# Shaping a minibinder against shikimate kinase

An arginine on a surface loop of the target met the starting binder through both hydrogen bonds and packing. Beside it, a helical stretch presented leucine, valine, glycine and tyrosine. The target was shikimate kinase from Alphaproteobacteria, and its partner was an 85-residue minibinder. All structures and outcomes described here came from computation, not experiment.

Target sequence: MTRLVLIGPICSGKSTIAERLSDRLSLRNIPLDLVRWGYYYQIGYDRREEWRRVKAMGWRARFDYWKPFEAYAVEQVLLDYPDTIIDFGAGHSVYEDDVLLARVQTAVKRASHVVYLLPSPDIERSLDILCARAEVPEDERADFVALNRPFLEHPSNASLATATFYTDGYSVDETCEQIARILDSQAPPVS

Starting binder sequence: SKEIHNRLKKILSKVYLMDPENAEKAINYILRVLEFNAFTKDELRQLLKIATEQFNIVVAESGLNDKRAVLLSNLIIYLKWRIAQ

This is the structural model for those sequences.
Amino acid sequence: MTRLVLIGPICSGKSTIAERLSDRLSLRNIPLDLVRWGYYYQIGYDRREEWRRVKAMGWRARFDYWKPFEAYAVEQVLLDYPDTIIDFGAGHSVYEDDVLLARVQTAVKRASHVVYLLPSPDIERSLDILCARAEVPEDERADFVALNRPFLEHPSNASLATATFYTDGYSVDETCEQIARILDSQAPPVS
Amino acid sequence: SKEIHNRLKKILSKVYLMDPENAEKAINYILRVLEFNAFTKDELRQLLKIATEQFNIVVAESGLNDKRAVLLSNLIIYLKWRIAQ
């Protein structure tokens, strides 16, 4: 059973928290963005098809093409890596398609804890902090916000989470301490 | 196919010398070539042996959380899946 899943918008601190917790708890960390491509290939991901869609319909078509592959990768990574910390890419926890969301909701029950990280309950403050972390050029800032806003607004992350932590005002070490207490004090939540 | 297989073996054998960014690019390249080219099961088993050797080297020197070890673990899973088809 996977020990911890970390979810959240782009630049929410998932990787940093996962790495610190991995060291603190002596648990392996598996970044899903690092390992996703092999899973995508198993069900026919084709980079040429993605490129054709982007050329025909614009860059947003890439994210729509990825959704079924992202859901499959979530299902498989949770089977392949027991006793680990897995941090999801922002798109791996947000699904507008109810069938895909239901599949991912079922899959994450293989994890003892699903922790949603974001800066603030105030969406606009969260976007400001996330933009600052991303260091995008000023002329790309509006596009980054447009990409990241649905990850904050869509109820997907909240529906998957067993706990939510707002990180603004807390150090990385303070956030890791709070999460570590949950992992140490809990029996498996689902069996 | 023999030339491509030899190229993949050479790249894979050097992963322990790479920094994490170059290792990610190399392993993603290997995955792409595996997807779009035919390989015999013996060729896949040779790659699996090398990937396992590289994993053991990286873990022994840098631990299980080294990004190269994570990438190699996933390549090993993919190769085993591919051989089983």
């Amino acid at each position: 059973m996977t020990r911890l899943v970390l979810i959240g918008p782009i630049c929410s601190g998932k990787s940093t928290i996962a790495e610190r917790l991995s060291d603190r708890l002596s648990l392996r960390n598996i970044p899903l963005d690092l390992v996703r491509w092999g899973y995508y290939y198993q069900i026919g991901y084709d980079r040429r098809e993605e490129w054709r869609r982007v050329k025909a319909m614009g860059w947003r078509a890439r994210f729509d093409y990825w959704k079924p592959f992202e859901a499959y990768a979530v299902e498989q990574v949770l089977l392949d890596y027991p006793d680990t910390i897995i941090d999801f890419g922002a798109g791996h926890s947000v699904y507008e398609d109810d069938v895909l969301l239901a599949r991912v909701q079922t899959a994450v029950k293989r994890a003892s804890h699903v922790v949603y990280l974001l800066p603030s309950p105030d969406i606009e403050r969260s976007l400001d902090i996330l933009c600052a972390r991303a260091e995008v050029p000023e002329d790309e800032r509006a596009d980054f916000v447009a990409l990241n806003r649905p990850f904050l607004e869509h109820p997907s992350n909240a529906s998957l989470a067993t706990a939510t932590f707002y990180t603004d005002g807390y150090s990385v070490d303070e956030t890791c301490e709070q999460i570590a207490r949950i992992l140490d004090s809990q029996a498996p939540p689902v069996s | 196919s023999k030339e491509i297989h030899n190229r993949l073996k050479k790249i894979l054998s050097k992963v322990y010398l790479m920094d994490p960014e170059n290792a990610e690019k190399a392993i993603n390249y290997i995955l792409r070539v595996l997807e779009f080219n035919a390989f015999t099961k013996d060729e896949l088993r040779q790659l699996l042996k090398i990937a396992t050797e590289q994993f053991n080297i990286v873990v022994a020197e840098s631990g299980l959380n080294d990004k190269r070890a994570v990438l190699l673990s996933n390549l090993i899973i993919y190769l085993k899946w591919r051989i089983a088809q």

Binder loop residues L64 and N65 lay against that arginine, R28. The binder's fourth helix ran across target L34, V35, G38 and Q42, while its second helix met target Y41. Each variant was made from and compared with the baseline, the best design up to that point.

## Variant 1: positions 32 and 64

With R to Q at position 32 and L to D at position 64, the design was predicted to bind far worse. Binder R32 had sat near the like charge of target R47, and L64 had held target R28 through packing and a backbone hydrogen bond. Removing a repulsion might have helped, but the variant had no reliable placement on the target, and neither edit could be blamed separately. Both were dropped.

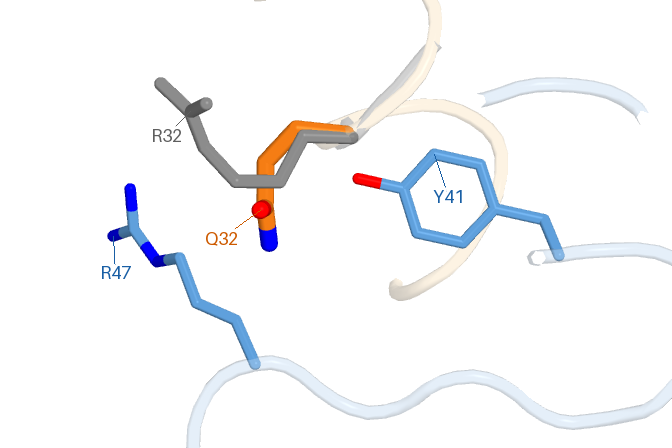
R to Q at position 32 is overlaid on the baseline pose, with the old side chain gray, the new one orange, and target Y41 and R47 blue. These views use one predicted model apiece and draw its polar contacts as dashes; the description keeps to bonds found in a majority of the models.

## Variant 2: positions 31 and 70

In this binder, L to D at position 31 with V to E at position 70 sharply reduced predicted binding. L31 had rested on target G38 and Y41, and V70 on target I30 and L34. No dependable complex emerged, plausibly because carboxylates are costly to bury against largely nonpolar surfaces. The baseline stood.

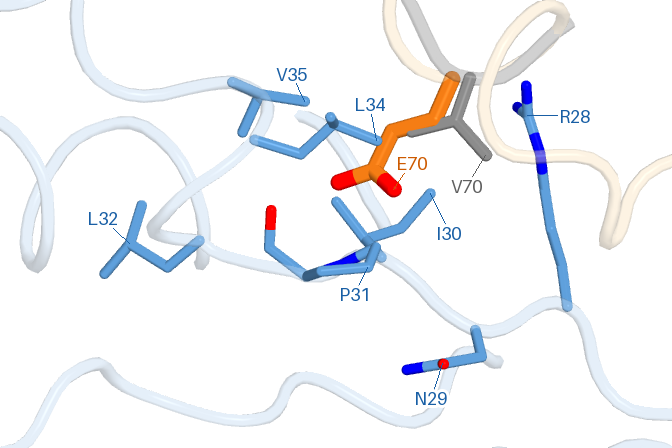
V to E at position 70 is superimposed on the baseline pose near target I30, L34 and V35.

## Variant 3: positions 55 and 77

The computed effect of F to V at position 55 with I to V at position 77 was strongly unfavorable. F55, in the third helix, had only grazed target R28, whereas I77, in the fourth, had leaned on target D80 and Y81. The smaller valines may have loosened the binder's fold or its interface, but the pose was too uncertain to tell. Neither was kept.

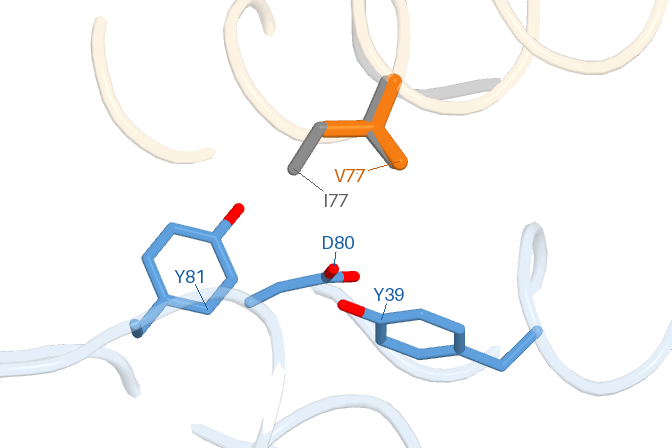
I to V at position 77 is laid onto the baseline pose beside target Y39, D80 and Y81.

## Variant 4: position 77

The variant with I to K at position 77, modelled with the target, appeared to be a far weaker binder. A flexible, charged side chain replaced the branched hydrocarbon against target D80 and Y81. Although lysine can pair with aspartate, no convincing binding arrangement formed, and the starting design remained the baseline.

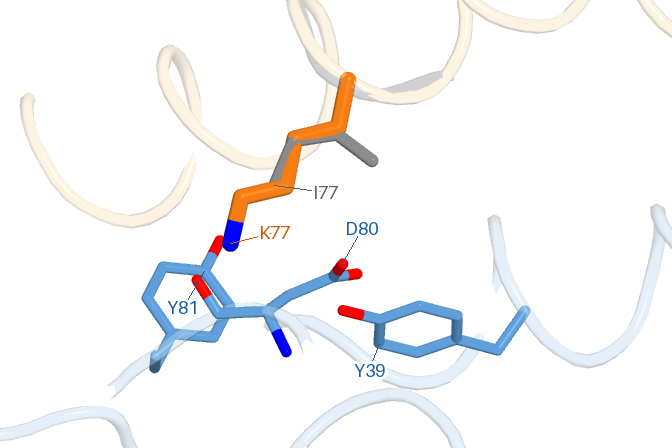
I to K at position 77 is overlaid on the baseline pose with target Y39, D80 and Y81.

## Variant 5: positions 74 and 77

With N to G at position 74 and I to K at position 77, the design was predicted to bind far better. In the fourth helix, N74 had pressed on target V35, whereas G74 only brushed V35 and Y81. K77 settled against target D80 and Y81, binder S73 gained packing on Y81, and binder E24 lost its packing on target L34.

Since the lysine alone had fared badly, glycine made the difference in this pairing, perhaps by giving the helix room to seat differently. Both edits entered the baseline.

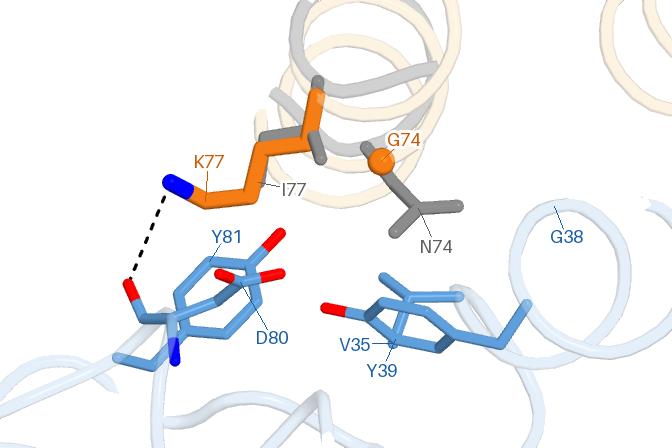
N to G at position 74 and I to K at position 77 appear with target V35, D80 and Y81.

## Variant 6: positions 19 and 36

In this binder, D to T at position 19 with F to E at position 36 boosted predicted binding. Loop position 19 made no consistent target contact before or after. In the second helix, F36 had skimmed target Y41, Y45, D46 and R48, while E36 formed a salt bridge with target R47. That charge pair was the likelier cause, though it was never tested alone. Both edits were carried forward.

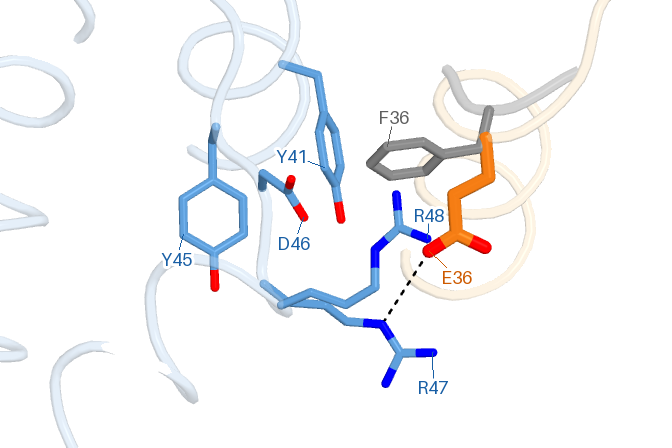
F to E at position 36 is shown among target Y41, Y45, D46, R47 and R48.

## Variant 7: positions 24 and 78

The computed effect of E to D at position 24 with Y to W at position 78 was unfavorable. Position 24, in the second helix, stayed at the fringe of target L34. Y78 had spanned target G38, Y41 and Q42, but W78 kept only G38, although binder N28 gained contact with target W37. The larger ring may have fitted this surface less well. The edits were discarded.

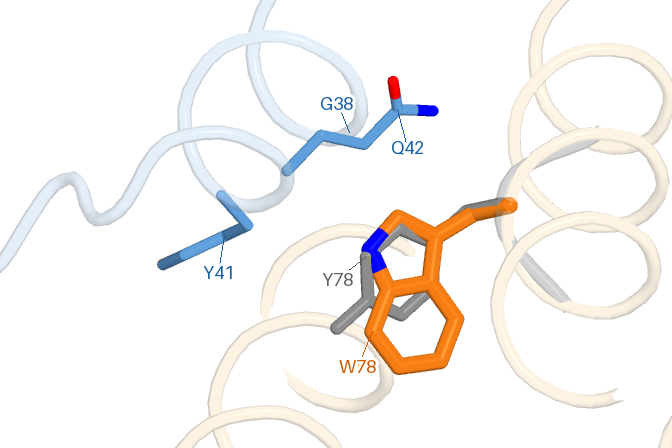
Y to W at position 78 is shown with target G38, Y41 and Q42.

## Variant 8: positions 64 and 81

Modelled in the complex, the variant with L to V at position 64 and W to T at position 81 seemed a far weaker binder. L64 had engaged target R28 and W81 had covered target Q42, but neither smaller replacement held a lasting contact. Binder N65, V70 and Y78 also lost packing on target R28, I30 and Q42, respectively, suggesting a broad shift of the interface. The baseline was unchanged.

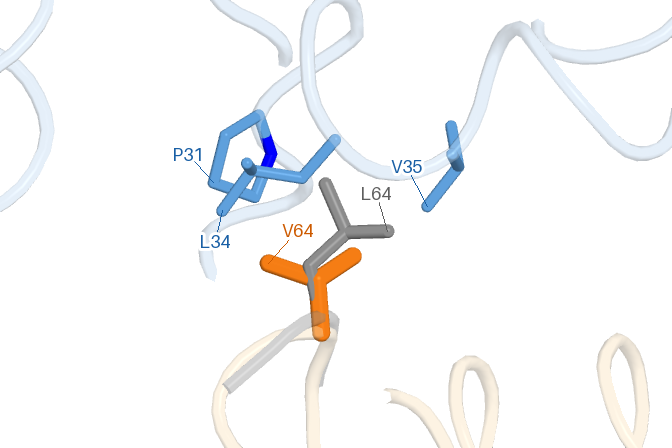
L to V at position 64 appears with target P31, L34 and V35, with the baseline binder laid onto the variant's pose.

## Variant 9: positions 65 and 81

With N to Y at position 65 and W to L at position 81, the design was expected to bind far worse. N65 had hydrogen-bonded to target S22 and the backbone of target N29, and W81 had lain on target Q42. A bulky tyrosine probably could not reproduce the small amide's bonds, but no trustworthy pose was available to confirm this. Both edits were set aside.

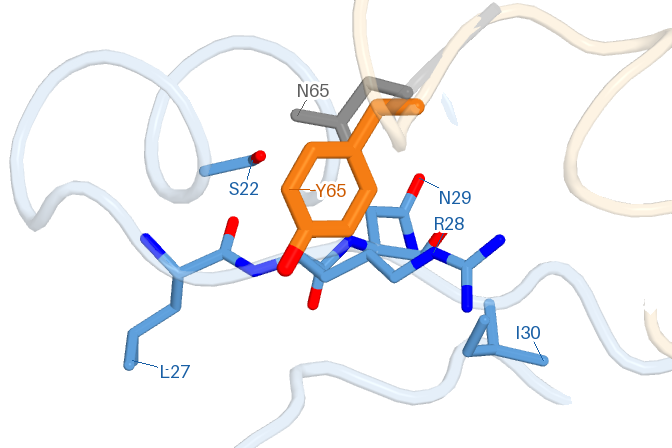
N to Y at position 65 is superimposed on the baseline pose near target S22, R28 and N29.

## Variant 10: positions 67 and 81

In this binder, K to F at position 67 with W to H at position 81 greatly reduced predicted binding. K67 and W81 had met target L34 and Q42 from opposite ends of the fourth helix. Phenylalanine might seem a natural partner for leucine, yet the variant could not be placed reliably, and the contacts left the loss unexplained. Neither edit was retained.

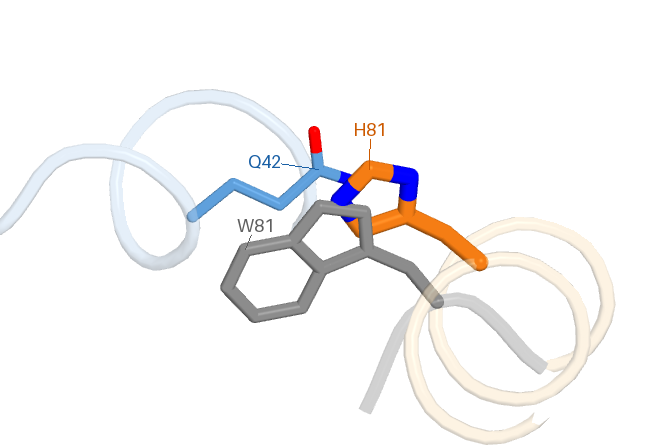
W to H at position 81 is shown beside target Q42.

## Variant 11: position 64

The computed effect of L to D at position 64 was essentially neutral. Aspartate preserved both the packing and the backbone hydrogen bond with target R28, and binder A69 added another backbone bond to that arginine. Leucine was evidently dispensable here, which cast suspicion on the position 32 edit in variant 1, although the baseline had since changed. L64 stayed.

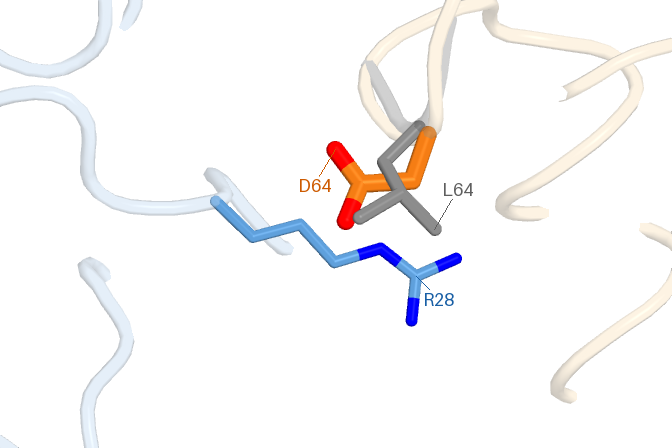
L to D at position 64 is shown next to target R28.

## Variant 12: positions 65 and 71

The modelled variant with N to S at position 65 and L to H at position 71 appeared to be a much weaker binder. It had no well-defined position on the target. Serine may have been too short to bridge target S22 and N29, or histidine too polar to replace L71 against target L34. The baseline held.

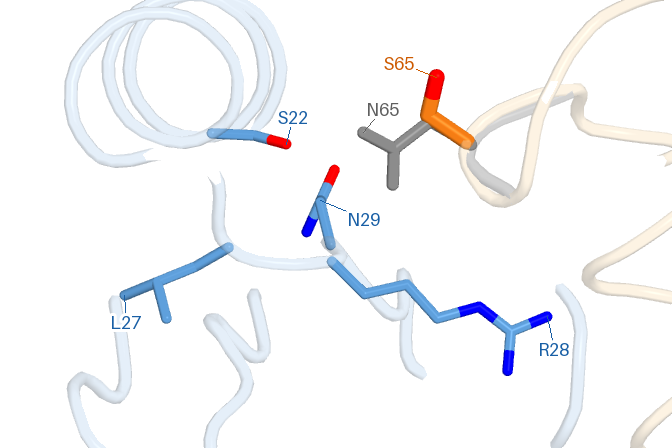
N to S at position 65 is laid onto the baseline pose with target S22, L27, R28 and N29.

## Variant 13: position 65

With N to W at position 65 alone, the design was predicted to bind far worse. Tryptophan hydrogen-bonded to target S22 and the L27 backbone, and lay against target S26, L27 and R28. However, the bond to target N29 disappeared, binder L64 lost its hold on R28, and binder V70 left target I30. The large ring apparently made its contacts at its neighbors' expense, and N65 was kept.

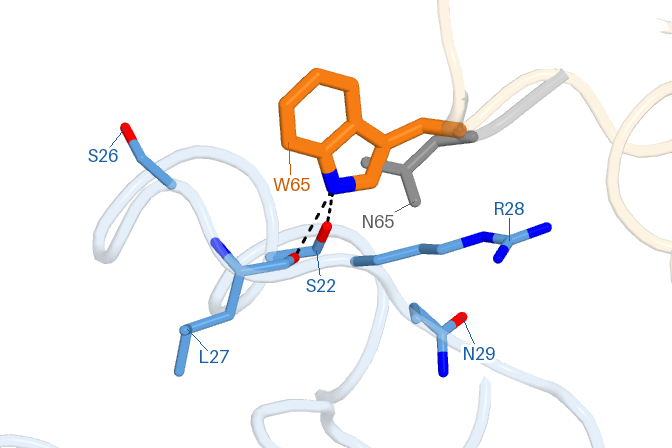
N to W at position 65 appears among target S22, S26, L27, R28 and N29.

## Variant 14: position 35

In this binder, E to A at position 35 improved predicted binding. Both residues packed against target Y41 from the second helix, but alanine did so without bringing a charge near the ring or beside binder E36, which may explain the gain. Elsewhere, binder A69 formed a backbone hydrogen bond to target R28. The edit joined the baseline.

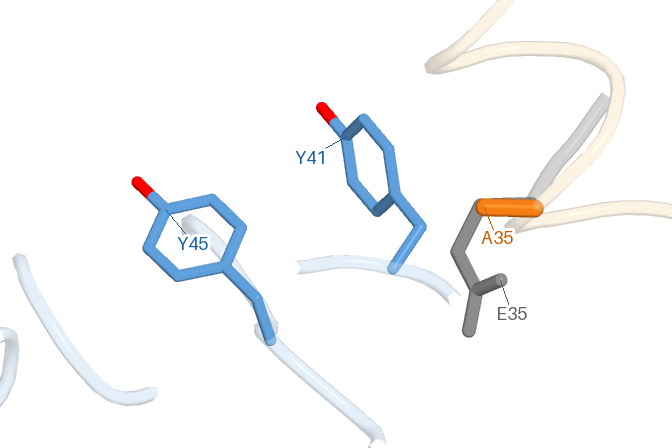
E to A at position 35 is shown with target Y41 and Y45.

## Variant 15: positions 64 and 77

The computed effect of L to Q at position 64 with K to I at position 77 was negligible. Both positions kept their packing but gave up hydrogen bonds, to target R28 and the backbone of target D80, respectively. Binder N65 and A69 also lost contacts with R28. New hydrogen bonds from binder S73 and the G74 backbone to target Y81 may have compensated. Neither edit was adopted.

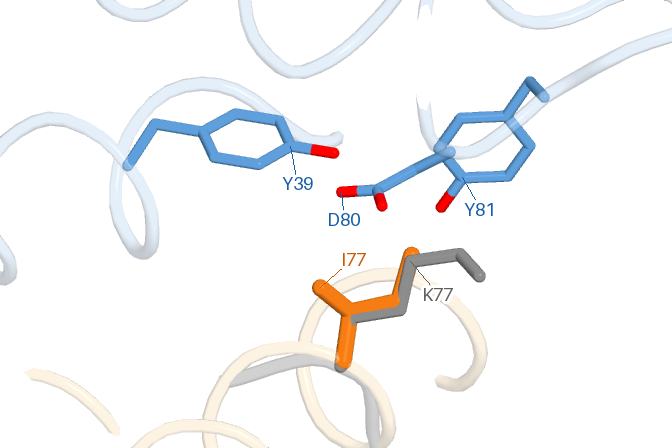
K to I at position 77 is shown beside target Y39, D80 and Y81.

## Variant 16: positions 77 and 81

Modelled with the target, the variant with K to N at position 77 and W to H at position 81 seemed about equal to the baseline. N77 hydrogen-bonded to target D80 and Y81, and H81 still rested on target Q42. Binder S73 gained a bond to target Y81, while binder L64, N65 and A69 each lost an interaction with target R28. Histidine was thus tolerated here, hinting that the position 67 edit had hurt variant 10. The baseline was retained.

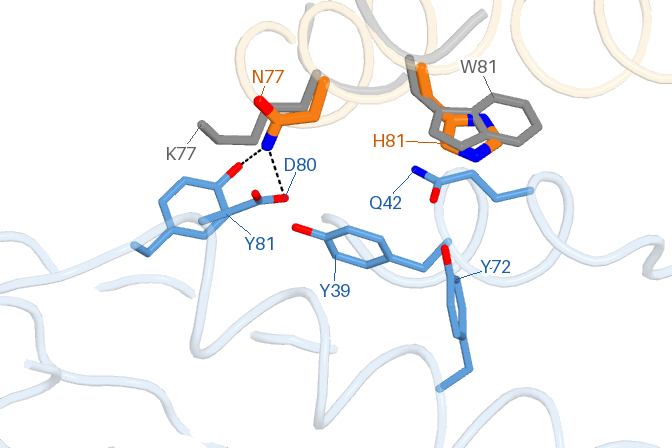
K to N at position 77 and W to H at position 81 appear with target Q42, D80 and Y81.

## The resulting design and the target's preferences

The best design was variant 14, which had a confidently modelled interface and was predicted to bind far better than the start. It carried D to T at position 19, E to A at position 35, F to E at position 36, N to G at position 74 and I to K at position 77.

Final binder sequence: SKEIHNRLKKILSKVYLMTPENAEKAINYILRVLAENAFTKDELRQLLKIATEQFNIVVAESGLNDKRAVLLSGLIKYLKWRIAQ

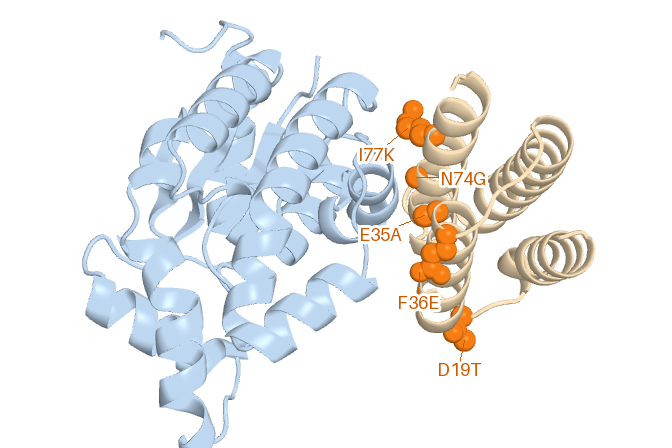
The final complex is shown with the target pale blue, the binder pale orange, and side chains that differ from the start as orange spheres.

The predictions favored an interface carried by the binder's fourth helix, with nonpolar V70 and L71 on target L34, Y78 across target G38, Y41 and Q42, and an aromatic ring at position 81 on Q42. With glycine at position 74, designs bearing lysine, isoleucine or asparagine at position 77 fared similarly opposite target D80 and Y81. In the binder's loop, the predictions favored compact N65 bridging target S22 and N29, and a residue at position 64 that stayed against target R28. In the second helix, they favored L31 and a small, uncharged A35 on target Y41, probably aided by acidic E36 opposite target R47.

The predictions argued against bulk at position 65 and against lysine at position 77 while position 74 remained asparagine. Less certainly, because the edits came in pairs, they also disfavored acids at positions 31 and 70, phenylalanine at 67, histidine at 71, tryptophan at 78 and loss of the ring at 81.